# Fitting a minibinder to an AefR-like repressor domain

The starting design is an 84-residue minibinder with three helices, set against an AefR-like transcriptional repressor domain protein from Acinetobacter baumannii.

Target: MNLQQSKVHSPYSFFNASHTRLQNQLVEFFQKAAQLGFIQADDPLYQTELLLTLLLGVRHHKVLLRIIPVPNAQEIDRFIRDAIDLFLLRYRH

Starting design: MSEEKVYTKLLTVSAIQTFIVYFASIDEGAEEVAKKLKKMKKKLLREVAEEIGEDAEELLELVEENFEEVDKELEEQAKKKKKK

Structure prediction before any mutation:
């Protein structure tokens, strides 16, 4: 039995486009923030990828696999606080 | 010092936006969380606008313009899902 090639009208193309736009906007944000002196300068793409890793981590993967439910707003607030604290520990002057 | 607080709030808005984007395609349970996150984002942006200095205003404008476009796109996708 062979895999059928099927035309997939999936959220992948929308999801991928919104992810790309968000990532580009974060790159622009870090670039401007370093230019204005709010944070140490570094590769803004690396800074974006680091922030995304801190925010999402393994938990996001587990949500996509439906191993755990989508976290509620209170849990997300905690994840955000922790990620920002760690990011700024590295990048504040 | 107040500009450091404003920058931290803008970074928080960016983090909230990340969760909104990354959870938008997950099951309908995620829509309620996304609504709450959008309210948190709007409240935080209003707080920033009241405290903003000249340097941070450029970052605020960047955040507001860029994320509004993504929010519109997500709303259009949500409408398409409702028809099915």

The binder's first helix lies along a largely hydrophobic surface, from target Phe29 and Phe38 past Leu55 and Ile80 to His60. Its second helix reaches target Ala73 and Ile76, and its third follows the target from Arg21 to Phe38.

Every structure and outcome here is a prediction, with no measured affinity behind it. Each step makes substitutions in the template, meaning the best design so far, and is judged against it.

## Aspartate in place of Glu3 and Tyr7

Binder Glu3 only grazes target Phe38, while Tyr7 nestles among target Phe29, Ala33, Phe38 and Ile39. What does aspartate at both positions do to binding?

It weakens predicted binding. Asp3 makes no lasting contact, and Asp7 keeps only Phe38. Trading a ring for a small charged group in an oily pocket is the likely cost, though the two changes are not separated.

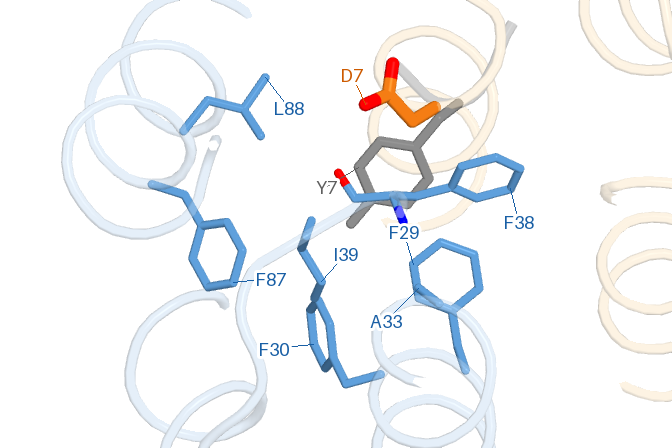
Aspartate in place of Tyr7 near target Phe29, Ala33, Phe38 and Ile39, with the old side chain gray, the new one orange and target residues blue. Only one of the repeated predictions is pictured each time, with dashes for its possible hydrogen bonds; the discussion ignores those that don't recur across predictions.

## Phenylalanine in place of Tyr22

Binder Tyr22 rests against target His19, Leu22, Leu56 and His60 and hydrogen-bonds to Gln23. Would you expect phenylalanine to help it engage the target?

Yes, it is predicted to help, and this becomes the template. Phe22 loses the hydrogen bond but keeps the other neighbours. Perhaps that bond does not repay the cost of taking a hydroxyl out of water.

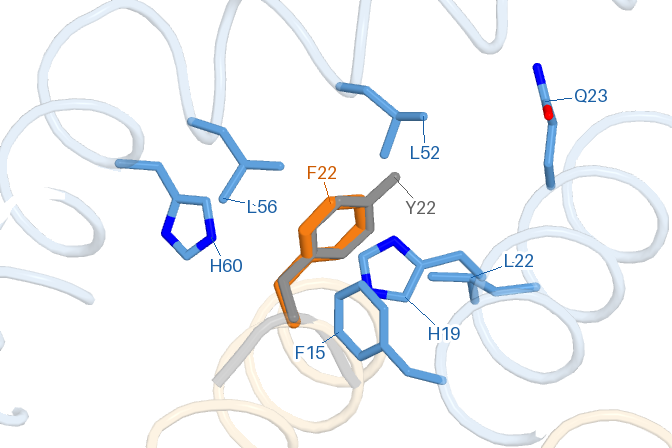
Phenylalanine in place of Tyr22, with target His19, Leu22, Gln23, Leu56 and His60.

## Methionine in place of Leu10, glutamate in place of Leu62

Both binder leucines touch target Phe29, and Leu62 also meets target Glu28. Is this pair affinity-enhancing, affinity-reducing or affinity-neutral?

Strongly affinity-reducing, by prediction. Met10 still reaches Phe29, but Glu62 leaves it, forming a salt bridge with target Lys32 while sitting close to the negative Glu28. Repulsion and lost hydrophobic cover plausibly outweigh the bridge, and methionine may contribute.

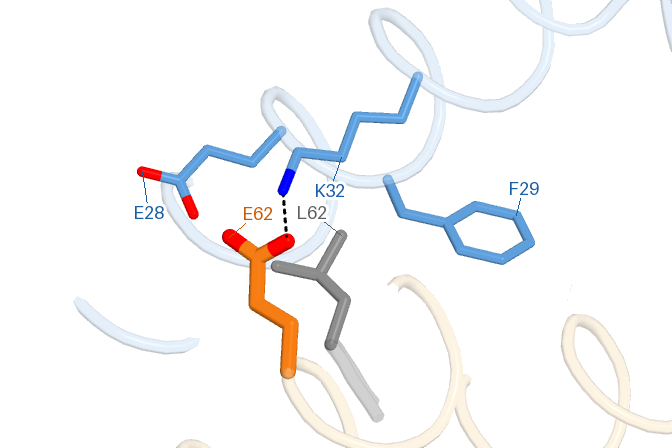
Glutamate in place of Leu62, with target Glu28, Phe29 and Lys32.

## Tryptophan in place of Thr12, glutamine in place of Asp27

Binder Thr12 touches target Ile84, and Asp27, in a loop, brushes target Arg66. What do these substitutions do to binding?

Modelled binding weakens. Trp12 spreads over target Asp77, Ile80, Arg81 and Ile84, while Gln27 finds no stable partner. The wider footprint does not explain the result, though losing a negative charge near Arg66 may matter.

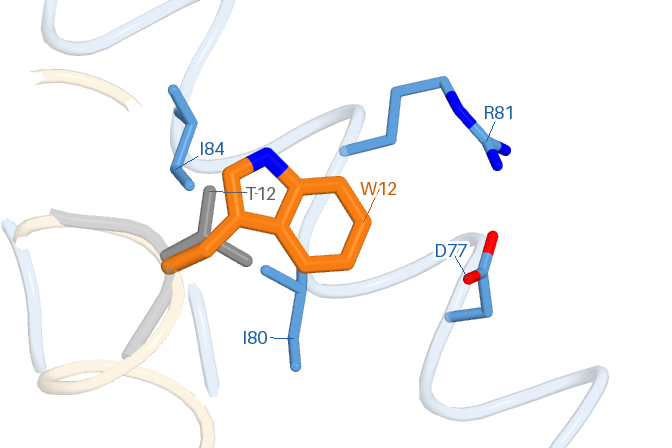
Tryptophan in place of Thr12, with target Asp77, Ile80, Arg81 and Ile84.

## Phenylalanine in place of Tyr7, glutamate in place of Phe19, tyrosine in place of Phe23

Binder Tyr7 fills the pocket by target Phe29 and Phe38. Phe19 touches target Leu55, Leu56, Ile76 and Ile80, and Phe23 touches target His60, Val70, Pro71 and Ile76. Should this trio help the binder engage?

Yes, the prediction improves, and all three enter the template. Phe7 keeps the pocket contacts. Glu19 gives up the leucines but hydrogen-bonds to His60, which Tyr23 no longer touches. A polar partner may suit that histidine, but no single substitution can take the credit.

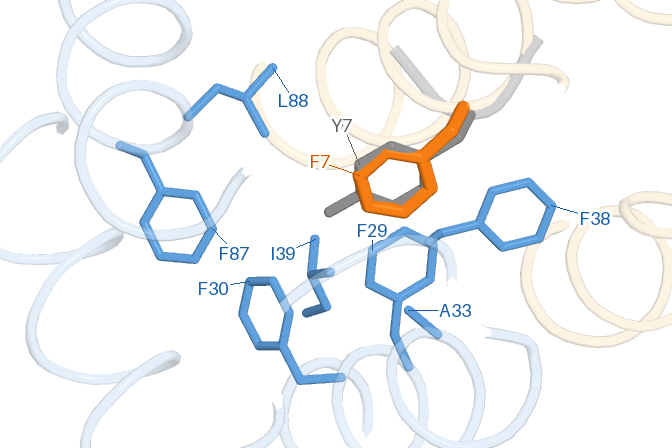
Phenylalanine in place of Tyr7, with target Phe29, Ala33, Phe38 and Ile39.

## Asparagine in place of Ser14, isoleucine in place of Val70

Binder Ser14 scarcely reaches target Leu26 and Phe29, and binder Val70 leans on target Arg21. Does this pair enhance affinity, reduce it or leave it alone?

It enhances computed affinity, and both are carried forward. Asn14 settles against Leu26, and Ile70 adds target Leu22 to its Arg21 contact. Each side chain is slightly larger, so they may be closing small gaps.

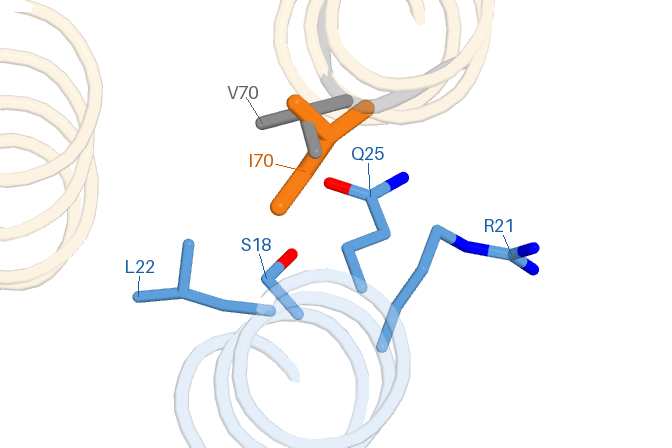
Isoleucine in place of Val70, with target Ser18, Arg21, Leu22 and Gln25.

## Isoleucine in place of Val6, arginine in place of Met40, leucine in place of Gln77

Binder Val6 has no regular target contact, Met40 touches target Asp77, and Gln77 skims target Phe14 and Ser18. What happens to binding?

It is predicted to weaken. Ile6 stays off the interface, Arg40 forms a salt bridge with Asp77, and Leu77 meets Phe14. Those gains leave the decline unexplained, although binder Thr18 does lose touch with target Leu22.

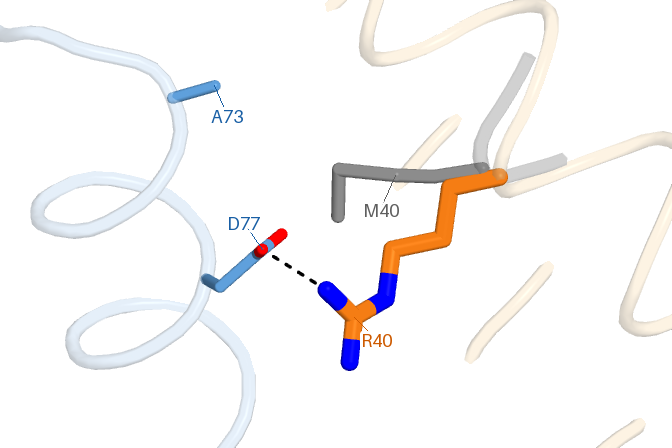
Arginine in place of Met40, with target Ala73 and Asp77.

## Arginine in place of Met40, glutamine in place of Asn66, leucine in place of Gln77

Binder Met40 still lies by target Asp77, and Gln77 near target Phe14 and Ser18. Asn66 touches target Gln25, with a backbone hydrogen bond between them. Would you expect this combination to help?

No, it should hinder engagement, according to the prediction. Gln66 adds hydrogen bonds to the Gln25 backbone and target Glu28, and the Arg40 and Leu77 contacts return. Binder Thr18, however, loses target Leu22 and Leu52, so gains at the edge may come at the centre's expense.

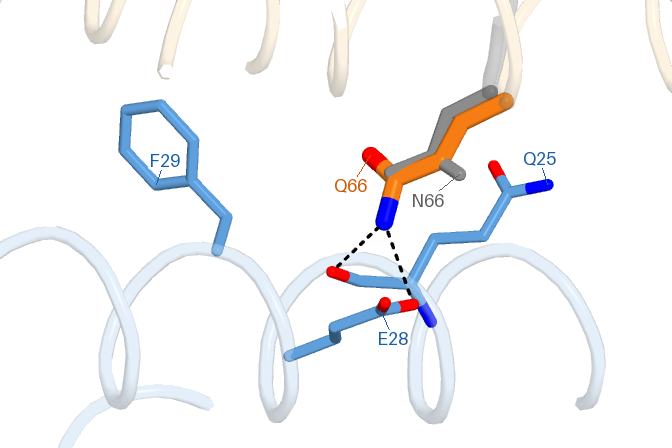
Glutamine in place of Asn66, with target Gln25, Glu28 and Phe29.

## Glutamate in place of Lys36, valine in place of Leu74

Binder Lys36 lies against target Ala73, and Leu74 just brushes target Ser18. How would you categorise this pair's effect on affinity?

The computed effect is affinity-reducing. Glu36 keeps Ala73, and Val74 has no consistent contact. So small a change in contacts explains little; the reversed charge or valine's poorer fit in helices could be responsible.

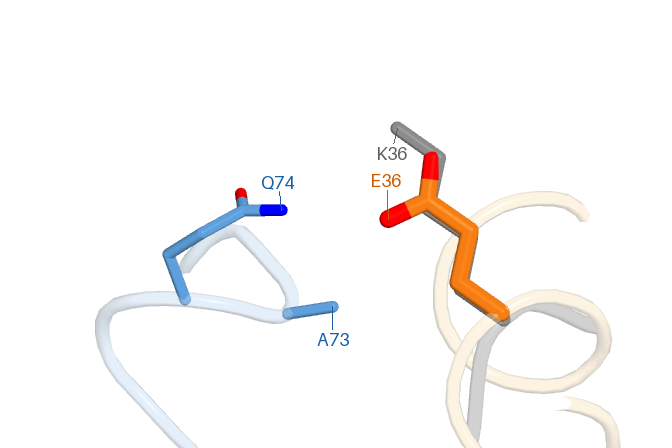
Glutamate in place of Lys36, with target Ala73 and Gln74.

## Lysine in place of Leu11, phenylalanine in place of Tyr23 and Leu59

Binder Leu11 sits among target Phe30, Ile84, Phe87 and Leu88. Tyr23 touches target Val70, Pro71 and Ile76, and Leu59 touches target Phe29, Lys32, Ala33, Leu36 and Phe38. What do these substitutions do to binding?

Predicted binding weakens sharply, and the binder cannot be placed reliably, so its new contacts are unknown. A lysine charge in Leu11's hydrophobic pocket is the natural suspect, though Phe59 could also crowd its site.

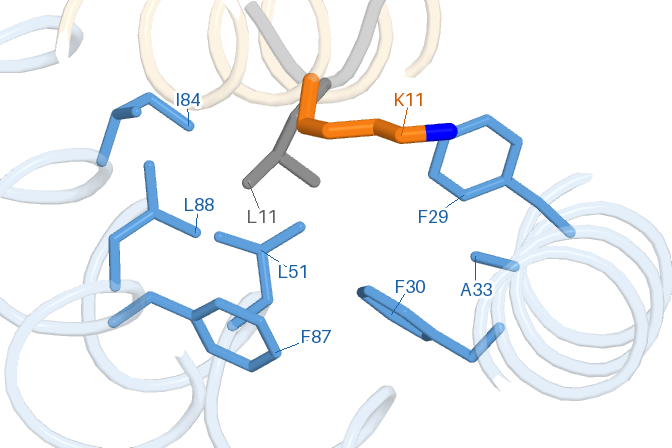
Lysine in place of Leu11, overlaid on the template's pose, with target Phe30, Ile84, Phe87 and Leu88.

## Leucine in place of Thr18, phenylalanine in place of Tyr23, alanine in place of Glu58

Binder Thr18 is ringed by target Leu22, Leu52, Leu55 and Leu56. Tyr23 lies on target Val70, Pro71 and Ile76, and Glu58 forms a salt bridge with target Lys32. Should this set help engagement?

No, it is expected to hinder it. Leu18 exchanges Leu56 for target Leu26, Phe23 keeps the same neighbours, and Ala58 loses the bridge. Either that loss or a poorer fit at position 18 could account for it.

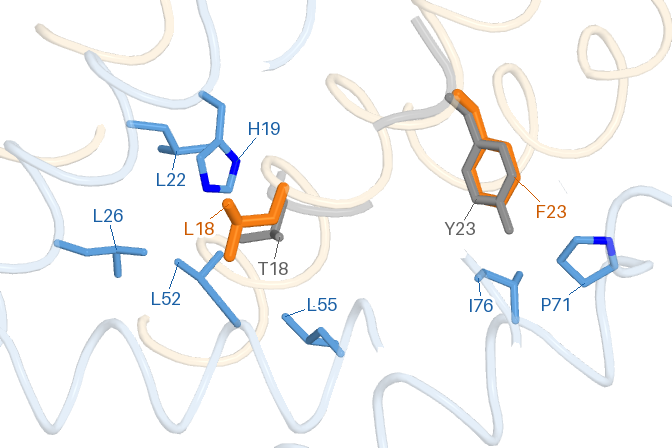
Leucine in place of Thr18 and phenylalanine in place of Tyr23, with target Leu22, Leu26, Leu52, Leu55, Pro71 and Ile76.

## Tryptophan in place of Asn14

Binder Asn14 touches target Leu26. Is tryptophan here affinity-enhancing, affinity-reducing or affinity-neutral?

Affinity-reducing, as modelled. Trp14 reaches target Leu22, Gln25, Leu26 and Phe29, yet touching more need not mean fitting better. The site may welcome modest growth without having comfortable room for a double ring.

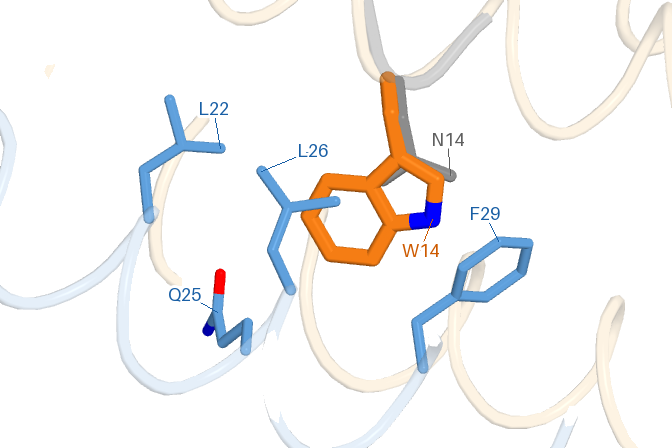
Tryptophan in place of Asn14, with target Leu22, Gln25, Leu26 and Phe29.

## Lysine in place of Glu73

Binder Glu73 touches target Ser18 and forms a salt bridge with target Arg21. What does lysine do to binding?

It weakens binding in the prediction. The bridge is gone, and Lys73 puts a positive charge beside Arg21, making repulsion a likely cause.

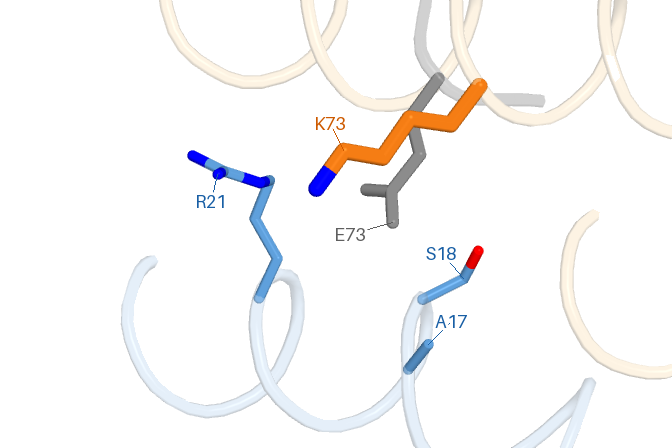
Lysine in place of Glu73, with target Ala17, Ser18 and Arg21.

## Glutamine in place of Asn66, valine in place of Leu74

Binder Asn66 rests on target Gln25 with a backbone hydrogen bond, and Leu74 grazes target Ser18. Would you expect these two to help?

No, predicted engagement suffers. Gln66 again adds hydrogen bonds to Gln25 and target Glu28, while Val74 only skims target Phe14. The contacts offer no clear reason, and neither substitution is tested alone.

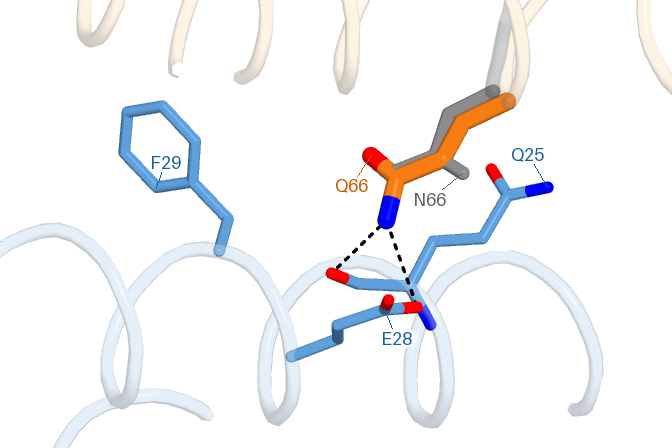
Glutamine in place of Asn66, beside target Gln25, Glu28 and Phe29.

## Isoleucine in place of Ala15, leucine in place of Thr18, methionine in place of Glu73

Binder Ala15 faces target Leu55, Ile80 and Ile84, Thr18 sits in the target's leucine cluster, and Glu73 pairs with target Arg21. Does this trio raise affinity, lower it or make no difference?

It lowers computed affinity. Ile15 adds target Leu51, but Leu18 loses Leu55 and Leu56. Met73 gives up the salt bridge and lies on target Ala17 and Ser18. Larger side chains on adjacent helical turns may be too much for the central surface.

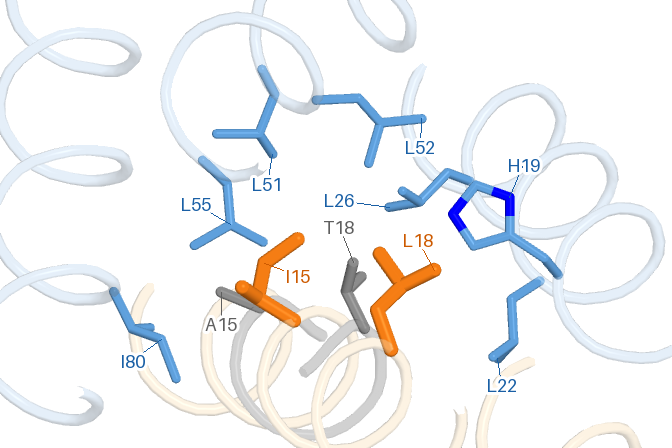
Leucine in place of Thr18 and isoleucine in place of Ala15, with target Leu22, Leu51, Leu52, Leu55 and Ile80.

## Valine in place of Thr18, alanine in place of Glu73

Binder Thr18 touches target Leu22, Leu52, Leu55 and Leu56, and Glu73 holds its salt bridge with target Arg21. What does this pair do to binding?

Nothing notable; predicted binding holds about steady, and the template stays. Val18, close to threonine in shape, keeps the same leucines, while Ala73 merely grazes target Phe14. The bridge appears dispensable, unless valine is making up for its loss.

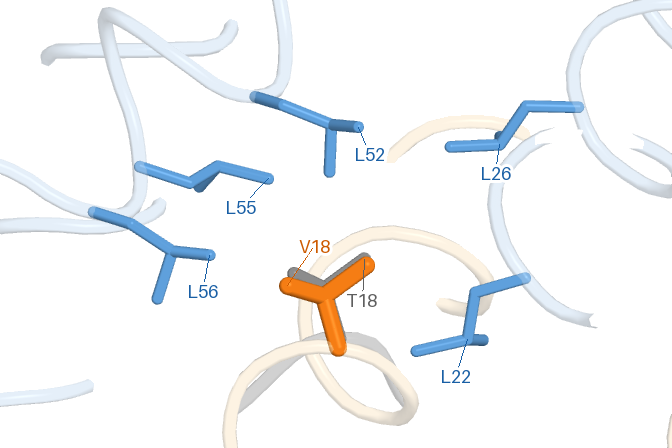
Valine in place of Thr18, with target Leu22, Leu52, Leu55 and Leu56.

## Glycine in place of Glu4, glutamate in place of Ala15, leucine in place of Ser25

Binder Glu4 hardly reaches target Arg92, Ala15 faces target Leu55, Ile80 and Ile84, and Ser25 touches target Phe15. Should these substitutions help engagement?

No, they are predicted to hinder it severely. Gly4 has no lasting contact, Leu25 adds target Pro11, and Glu15 pushes in among target Leu51, Leu55, Ile80 and Ile84. That unpartnered charge is the likeliest problem, though glycine may also loosen the helix.

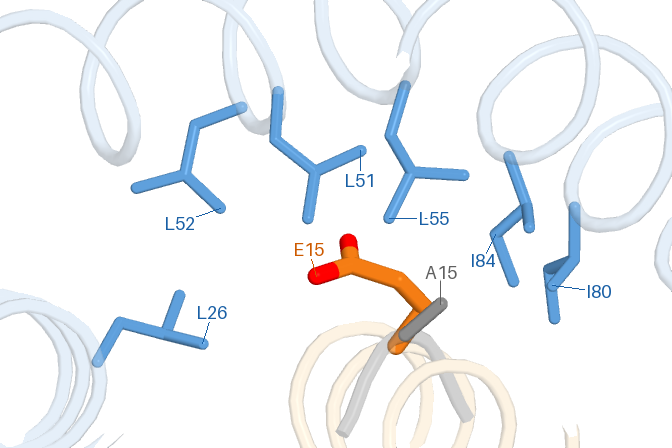
Glutamate in place of Ala15, with target Leu51, Leu55, Ile80 and Ile84.

## What this target wants from a binder

The best design carries Phe7, Asn14, Glu19, Phe22, Tyr23 and Ile70. It is predicted to bind far better than the starting design, with a confidently modelled interface.

Best design: MSEEKVFTKLLTVNAIQTEIVFYASIDEGAEEVAKKLKKMKKKLLREVAEEIGEDAEELLELVEENFEEIDKELEEQAKKKKKK

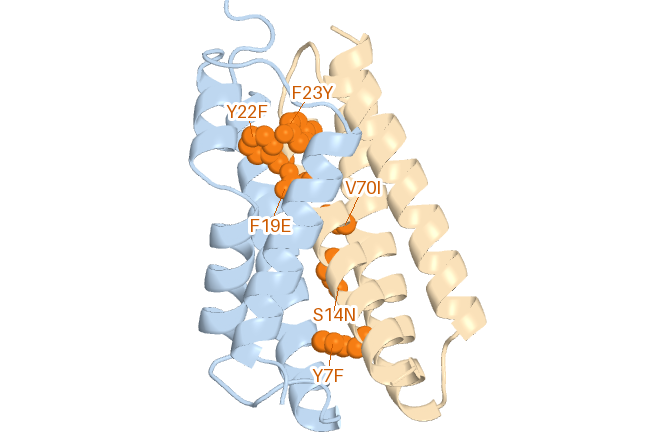
The final complex, with the target pale blue, the binder pale orange and side chains that differ from the start as orange spheres.

The predictions favor a first helix that closely fits the target's hydrophobic surface. That means an aromatic ring at binder position 7 by target Phe29 and Phe38, leucine at 11 by target Phe30 and Leu88, and phenylalanine at 22 by target Leu56 and His60. Between them, compact side chains do best: asparagine at 14, alanine at 15, and threonine or valine at 18. Glutamate at 19 is accommodated where it can hydrogen-bond to target His60, alongside tyrosine at 23.

On the third helix, they favor keeping binder Leu59 and Leu62 near target Phe29 and Glu28, with Ile70 against target Arg21 and Leu22. They disfavor tryptophan at 14 and a positive charge at 73, and designs with charges at 7, 11, 15 or 62 fare poorly, though always alongside other substitutions. Extra hydrogen bonds or salt bridges at the rim are not enough to improve predicted binding.